# Nanobody substitutions against a START-like domain-containing protein

The target was a START-like domain-containing protein from Prevotellaceae.

Target sequence, possibly one domain of the protein: MSKQQVLIERELQSNSKDRIWSIISDTDKLSRWIADEIQEEGKKLHFIWGDLQSSHDSRMATIAKKVKYHYIRLKWTDEEDPNAFLELRMEKSSISDNYVLFITDFAEPDDIDTMEDLWADNLDRLHQFSGL

Starting nanobody, numbered sequentially rather than by an antibody scheme: QVQLVESVGGLVQPGDSLRLSCAASGPAFSNRNMAWFRQVPGKEREFVSHINTDGFTFYADSVEGRFTISRDSAKRTVYLQMNTLAPEDTAAYYCAAKLPMRLGVNAASKYESWGQGTLVTVSS

This is the structural model for those sequences.
């Protein structure tokens, strides 16, 4: 059974493309809201939730594509569905002039609610650290 | 949710080895962090070991050096090799699975899917 696309969007309270780009592409910034630590080596990103030196959650991704001021797309190395990816995309709203963050993720049907809760928690952390 | 079925446990003598397996069916085994917990009647489930999708493993102090966790994505199976068993290892052993998420790989409450458990008895 193929995974289903899950799209999450959040209008961010900023029209600064540099600021928005940094929160979705800079591993130091990403580690403030998507993970607790992110280690980058080449195109590989090692996501860590918790303390690296004790029991922790972790997951490895490869940067599939990175288009400055538009999106970053990751592919989890543990992913078996060739159509599945994680993408963080920024687009400027023509109405408000603020940026909108589009998050595209993939989940089995039974996991969709859990994934939406995860991203809601991540976006709460984004707001807490950045005001966005 | 992934459905988990542990292998049959057993009755063994101190010093013996036993290998448990946990077969997964349903969605997405390969992107789940997997764990073994155990429970003695009247006590809370105790963390034993976990293995993440990236290969990271961690063990409770009481089993480190004696137990080894591993996984085989092709067979959709996680294993617990238990060596040098002692009477203190007597418990029902449970396989569990969670999506990689924030903290709690040691906390039973963070696991979404559980096997029914299998009894391991080490004679005294």
């Amino acid at each position: 059974m193929s995974k289903q696309q899950v799209l999450i969007e959040r209008e961010l309270q900023s029209n600064s493309k540099d600021r928005i780009w940094s929160i979705i592409s800079d591993t130091d910034k990403l580690s403030r809201w998507i993970a607790d630590e992110i280690q980058e080596e080449g195109k590989k990103l090692h996501f860590i939730w918790g303390d690296l030196q004790s029991s922790h959650d972790s997951r490895m991704a490869t940067i599939a594509k990175k288009v400055k001021y538009h999106y970053i797309r990751l592919k989890w190395t543990d992913e078996e569905d060739p159509n599945a990816f994680l993408e963080l995309r920024m687009e400027k709203s023509s109405i408000s002039d603020n940026y909108v963050l589009f998050i595209t993720d993939f989940a089995e049907p039974d996991d969709i609610d859990t994934m939406e809760d995860l991203w809601a928690d991540n976006l709460d952390r984004l707001h807490q650290f950045s005001g966005l | 949710q992934v459905q988990l079925v542990e292998s049959v446990g057993g009755l063994v003598q101190p010093g013996d080895s036993l290998r448990l397996s946990c077969a997964a069916s349903g969605p997405a085994f390969s992107n789940r962090n997997m764990a073994w917990f155990r429970q003695v009647p009247g006590k809370e489930r105790e963390f034993v070991s976990h293995i993440n999708t990236d290969g990271f493993t961690f063990y409770a102090d009481s089993v480190e050096g004696r137990f080894t966790i591993s996984r085989d994505s092709a067979k959709r199976t996680v294993y617990l090799q238990m060596n040098t068993l002692a009477p203190e290892d007597t418990a029902a052993y449970y396989c569990a699975a969670k999506l990689p998420m924030r903290l709690g790989v040691n906390a039973a409450s963070k696991y979404e899917s559980w096997g029914q458990g299998t009894l391991v008895t080490v004679s005294s």

All structures and binding effects described here were computed, and none was measured.

## CDR3 and the neighbouring loops

The first design changed L to F at position 103 in the binder's CDR3, where leucine lay against target G50. It came out far behind the starting nanobody in the prediction, so the starting sequence remained the baseline. No reliable binding pose emerged, which left no contacts to explain why the larger ring fared poorly in this setting.

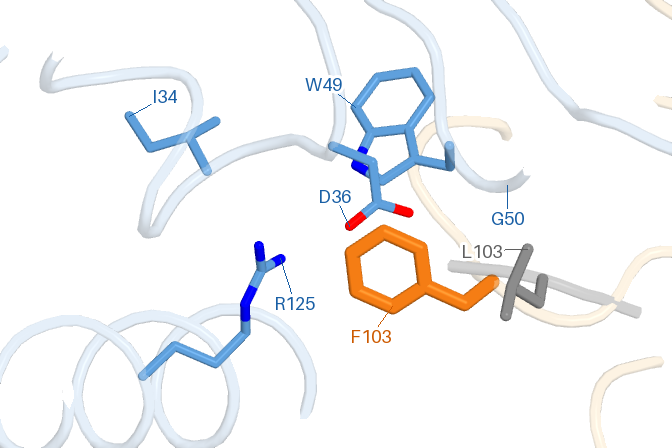
L to F at position 103, with the old side chain gray, the new one orange, and target I34, D36, W49, G50 and R125 blue. Throughout, dashed lines are the polar contacts of just the one model drawn; the description keeps to bonds found in a majority of the models.

Also in CDR3, P to Q at position 100 replaced a proline that rested on target R59. This was predicted to impair binding. Glutamine still touched R59, but binder P27 and S30 in CDR1 lost their contacts. It may have given up proline's rigidity without finding a new partner.

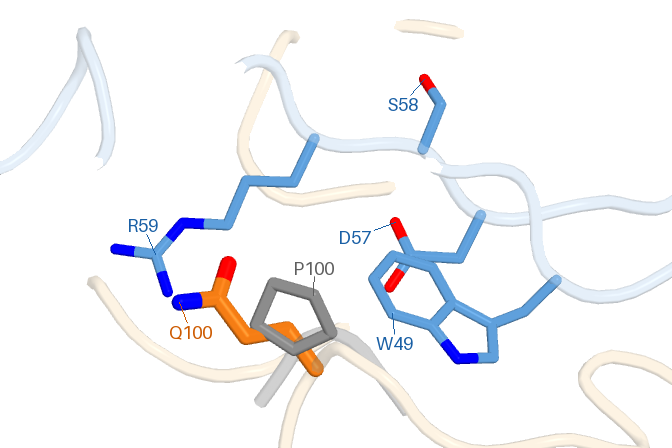
P to Q at position 100, with target W49, D57, S58 and R59.

In CDR2, T to S at position 53 trimmed a threonine that touched and hydrogen-bonded to target D78. The design came out about level in the prediction and was not kept. Serine preserved both contacts, suggesting that the methyl group contributed little.

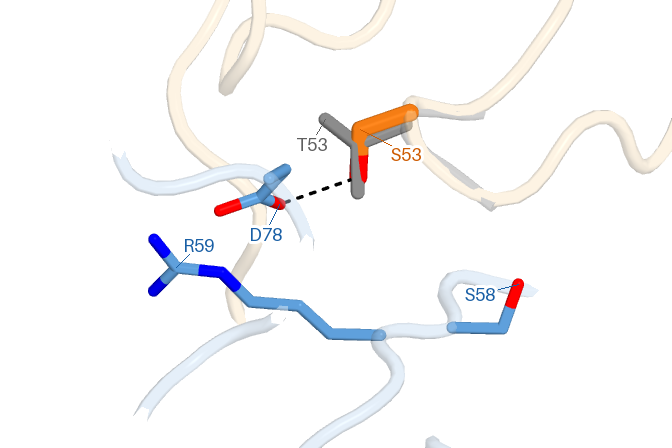
T to S at position 53, with target S58, R59 and D78.

The next design combined S to N at position 30, H to R at 50, R to F at 102 and V to I at 105, spanning all three CDRs. S30 had contacted target D78 and E80, and H50 had hydrogen-bonded to target S55. R102 had formed a salt bridge with target D121, while V105 lay along target S55 through D57. The set was predicted to impair binding severely, and the complex could not be modelled with confidence. Losing the salt bridge was a plausible cost, but no substitution could be singled out.

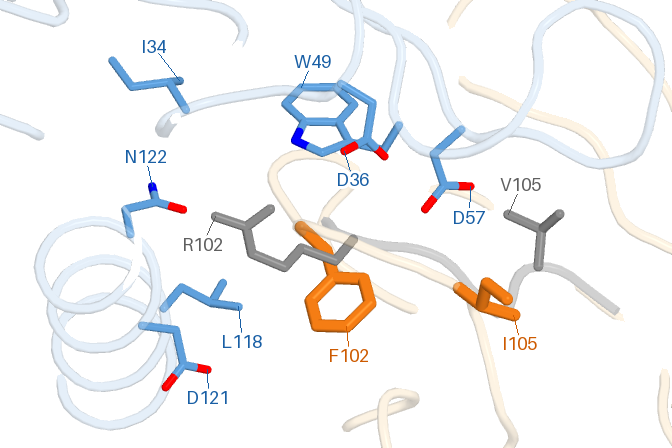
R to F at position 102 and V to I at 105, with target residues including W49, D57, L118 and D121.

## CDR1, CDR2 and the target strand around H56

Another combination changed R to S at position 32 and N to D at 33 in CDR1, with F to Y at 56 and F to N at 58 in CDR2. R32 had paired with target D111 and N33 with target D57, while the two phenylalanines covered target S54 through H56. It fell far behind in the prediction, with no dependable pose. Making CDR1 more negative beside two target aspartates may have hurt, though that could not be separated from the CDR2 changes.

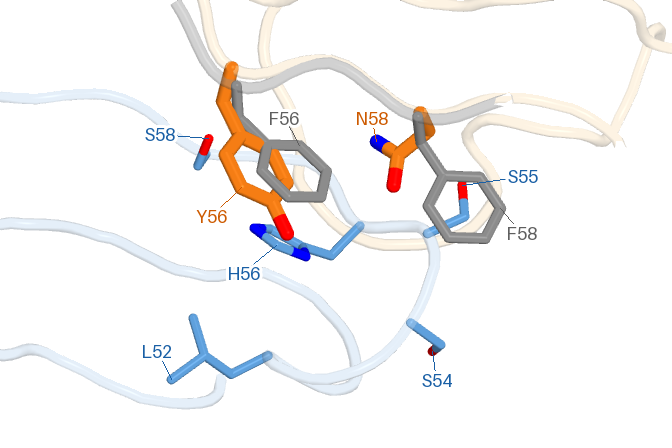
F to Y at position 56 and F to N at 58, laid onto the baseline pose, with target L52, S54, S55, H56 and S58.

F to E at position 56 exchanged the ring lying against target H56 for an acid. Predicted binding was impaired. Glutamate hydrogen-bonded to target H56 and S58, but binder H50 lost its bond to target S55. The new bonds probably did not repay the loss of the ring and the cost of stripping water from a charge.

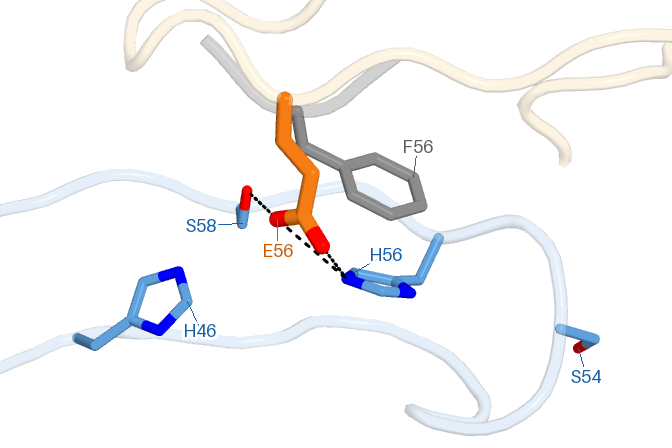
F to E at position 56, with target H46, S54, H56 and S58.

F to H at position 56 offered target H56 a smaller, more polar ring in place of phenylalanine. This design came out far behind in the prediction. The new histidine made no lasting contact, and binder H50 again lost its bond to target S55. Aromatic character alone was apparently insufficient.

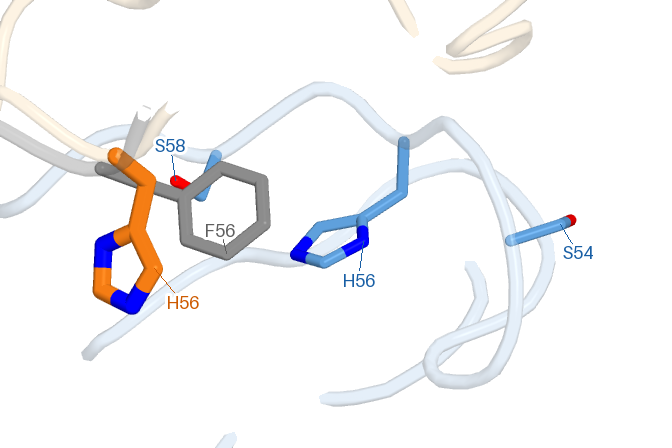
F to H at binder position 56, with target S54, H56 and S58.

In CDR1, S to D at position 30 replaced a serine that hydrogen-bonded to the backbone of target D78 and touched target E80. It was predicted to impair binding greatly. The binder could not be placed reliably, so repulsion from those two acids was a reasonable but unconfirmed explanation.

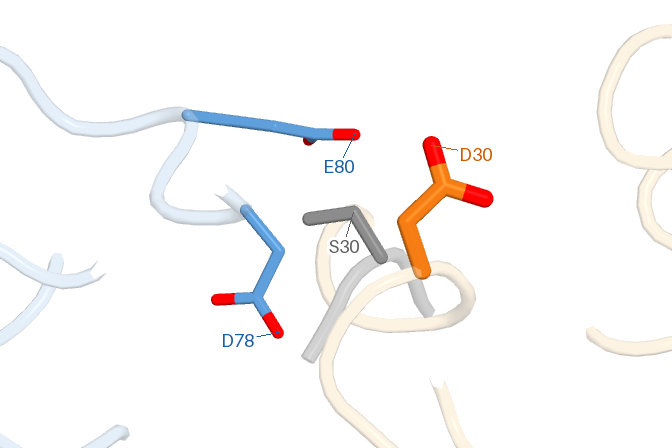
S to D at position 30, with target D78 and E80.

N to G at position 33 was then combined with T to S at 53, F to A at 56 and F to W at 58. The first two residues had hydrogen-bonded to target D57 and D78, and the rings had covered target S54 through H56. The prediction put this design far behind and gave no trustworthy pose. Serine at 53 had been neutral alone, so the other substitutions, or the combination, probably caused the loss.

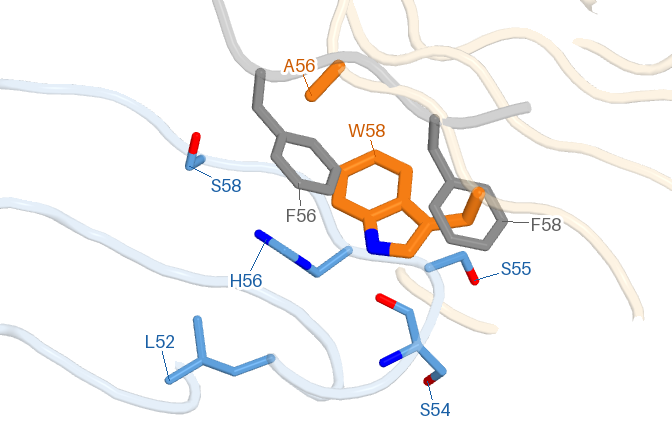
F to W at position 58 and F to A at 56, with target L52, S54, S55, H56 and S58.

## The start of CDR3

K to H at position 98 replaced the lysine that formed a salt bridge with target D57. Binding was predicted to be strongly impaired, and the pose became uncertain. Histidine is shorter and mostly uncharged at neutral pH, so it probably could not maintain that pairing.

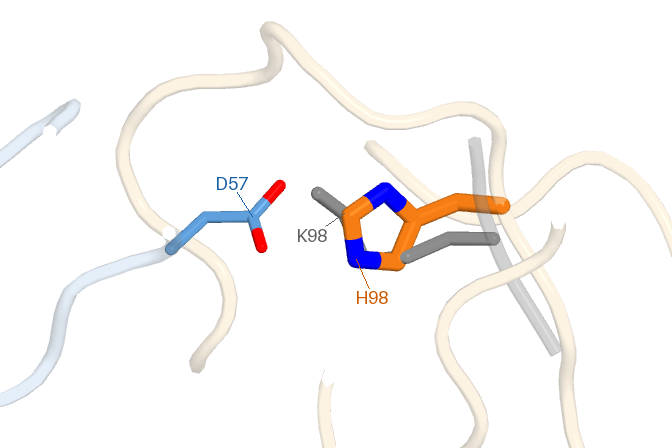
K to H at position 98, with target D57.

P to R at position 100 put a long, positive side chain where proline had touched target R59. The design came out ahead in the prediction and became the baseline. The pose shifted, and arginine formed a salt bridge with target D78 and a hydrogen bond to the backbone of target S58. Glutamine had made neither, and these gains likely outweighed the like charge of R59 alongside.

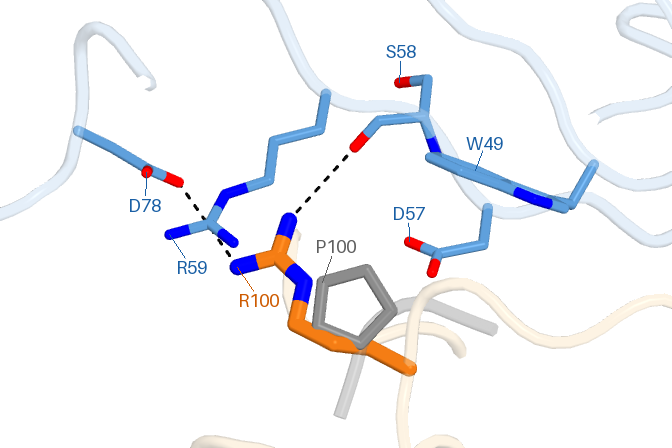
P to R at position 100, with target W49, D57, S58, R59 and D78.

## The CDR2 aromatic residues

With R100 carried forward, F to L at position 58 removed a ring that lay over target S54 and S55. This was predicted to impair binding. Leucine reached only S54, suggesting that the broad, flat ring covered this target loop better.

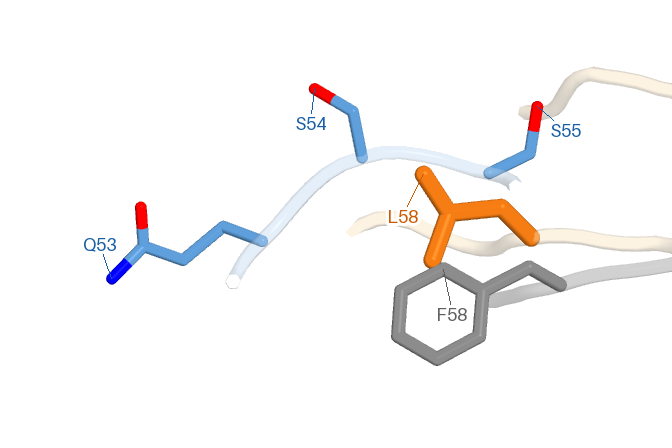
F to L at position 58, with target Q53, S54 and S55.

F to Y at position 56 added a hydroxyl to the ring against target H56. Predicted binding was essentially unchanged, and the baseline kept phenylalanine. Tyrosine retained the contact and added a hydrogen bond to the backbone of target L52. Taken with glutamate and histidine, this suggested that the six-membered ring mattered more than extra hydrogen bonds.

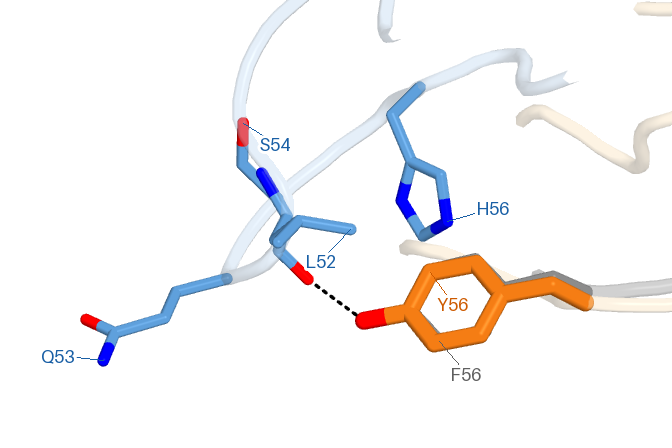
F to Y at position 56, with target L52, Q53, S54 and H56.

## CDR3 and the target helices

L to D at position 103 replaced a leucine that, in the shifted pose, nestled against target A35, W49 and R125. The design came out behind in the prediction. Aspartate lost those contacts and sat near target D36, so charge repulsion probably compounded the loss of nonpolar surface.

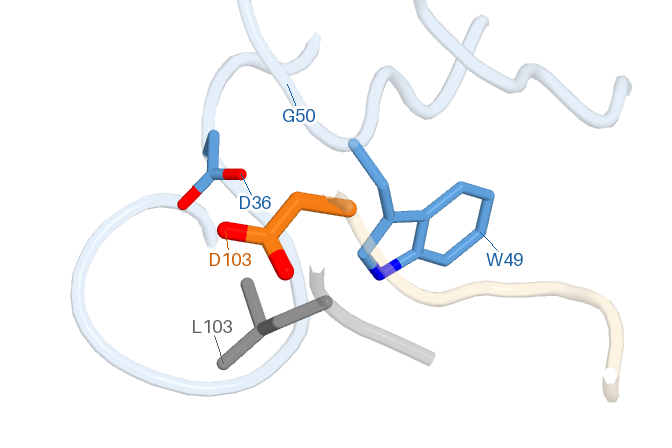
L to D at position 103, with the old binder laid onto the new pose beside target D36, W49 and G50.

R to L at position 102 changed an arginine that touched target L118 and formed a salt bridge with target D121. It was predicted to impair binding sharply. Leucine still reached L118 but could not pair with D121, which pointed to the charge as the important feature.

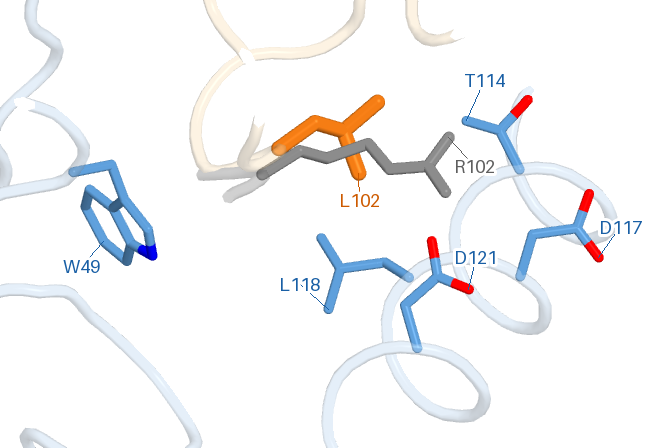
R to L at position 102, with target residues including L118 and D121.

L to F at position 103 was then tried on the R100 baseline, where leucine touched target A35, W49 and R125. It was predicted to improve binding and was carried forward. Phenylalanine kept those contacts and extended to target W33, I34 and D36. The same substitution had fallen far behind when position 100 was proline, so the shift that came with arginine may have made room for the ring. A substitution's effect can depend on the sequence around it.

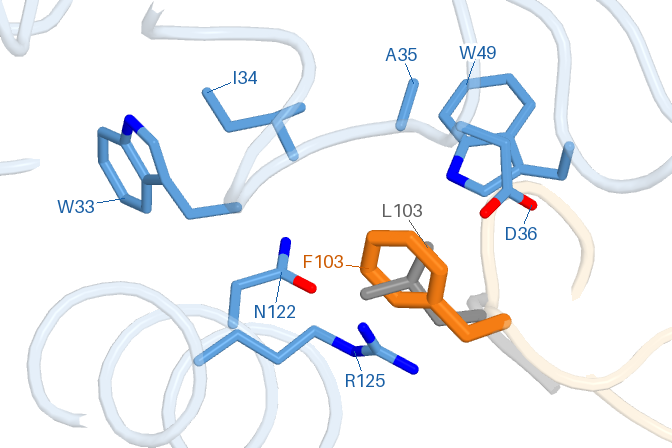
L to F at position 103, with target W33, I34, A35, D36, W49 and R125.

## Around target D111 and W49

The next design changed A to S at position 28 and R to Y at 32 in CDR1, N to G at 52 in CDR2, and L to W at 99 in CDR3. A28 had grazed target D111, with which R32 formed a salt bridge. N52 had hydrogen-bonded to the backbone of target H56, and L99 had touched target T114. The combination came out ahead in the prediction, and all four substitutions entered the baseline.

S28 hydrogen-bonded to target D111, and W99 lay across target D111 and T114. Y32 had no persistent contact and G52 only brushed the target, while binder T53 gained hydrogen bonds to target D57. The new contacts may have compensated for the lost salt bridge, but no single substitution could be credited.

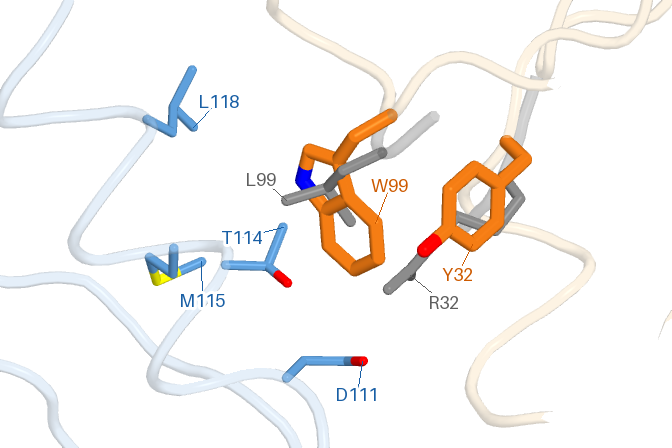
L to W at position 99 and R to Y at 32, with target D111, T114, M115 and L118.

M to Y at position 101 replaced a CDR3 methionine tucked among target W49, R59, W76 and L118. The prediction placed it far behind the baseline. Tyrosine kept W49 and L118 and hydrogen-bonded to R59, but lost W76, and binder R100 lost its salt bridge to target D78. The rigid ring probably fitted less well than flexible methionine and disturbed its neighbours.

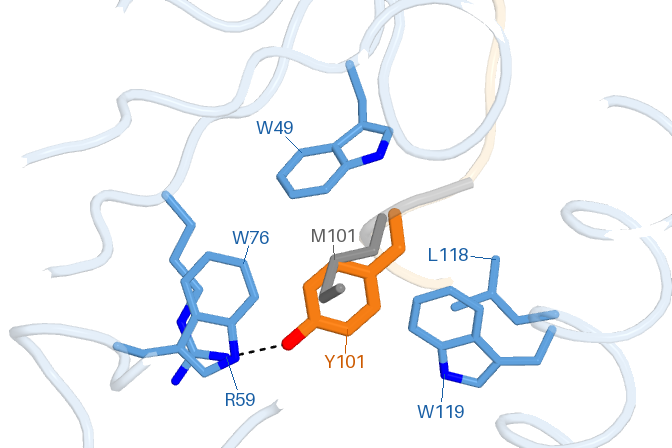
M to Y at position 101, with target W49, R59, W76, L118 and W119.

## The interface as a whole

The best design carried S28, Y32, G52, W99, R100 and F103. It came out far ahead of the starting nanobody in the prediction, with a confidently modelled interface.

Its sequence was: QVQLVESVGGLVQPGDSLRLSCAASGPSFSNYNMAWFRQVPGKEREFVSHIGTDGFTFYADSVEGRFTISRDSAKRTVYLQMNTLAPEDTAAYYCAAKWRMRFGVNAASKYESWGQGTLVTVSS

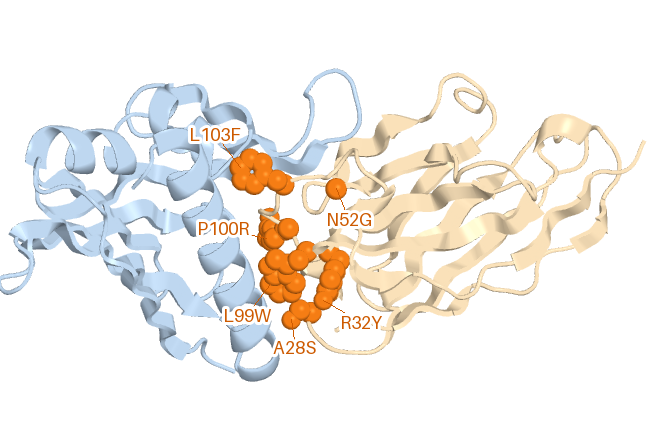
The final complex, with the target pale blue, the binder pale orange, and side chains that differ from the start as orange spheres.

The predictions favored a CDR3 that met the target's acids with positive charges: R100 for target D78, R102 for target D121, and lysine rather than histidine at 98. They also favored flexible, nonpolar M101 against target W49 and W76, and phenylalanine at 103 once R100 was present. In CDR2, they preferred phenylalanine or tyrosine at 56 and phenylalanine at 58, covering target S54 through H56. Binder S28 and W99 engaged the helix around target D111, but were supported only as part of a group.

The predictions argued against acids at binder positions 30, 56 and 103, against removing the charge at 102, and against histidine at 56, leucine at 58 or tyrosine at 101. Extra hydrogen bonds at 56 and 101 did not make up for losing a well-fitted nonpolar side chain.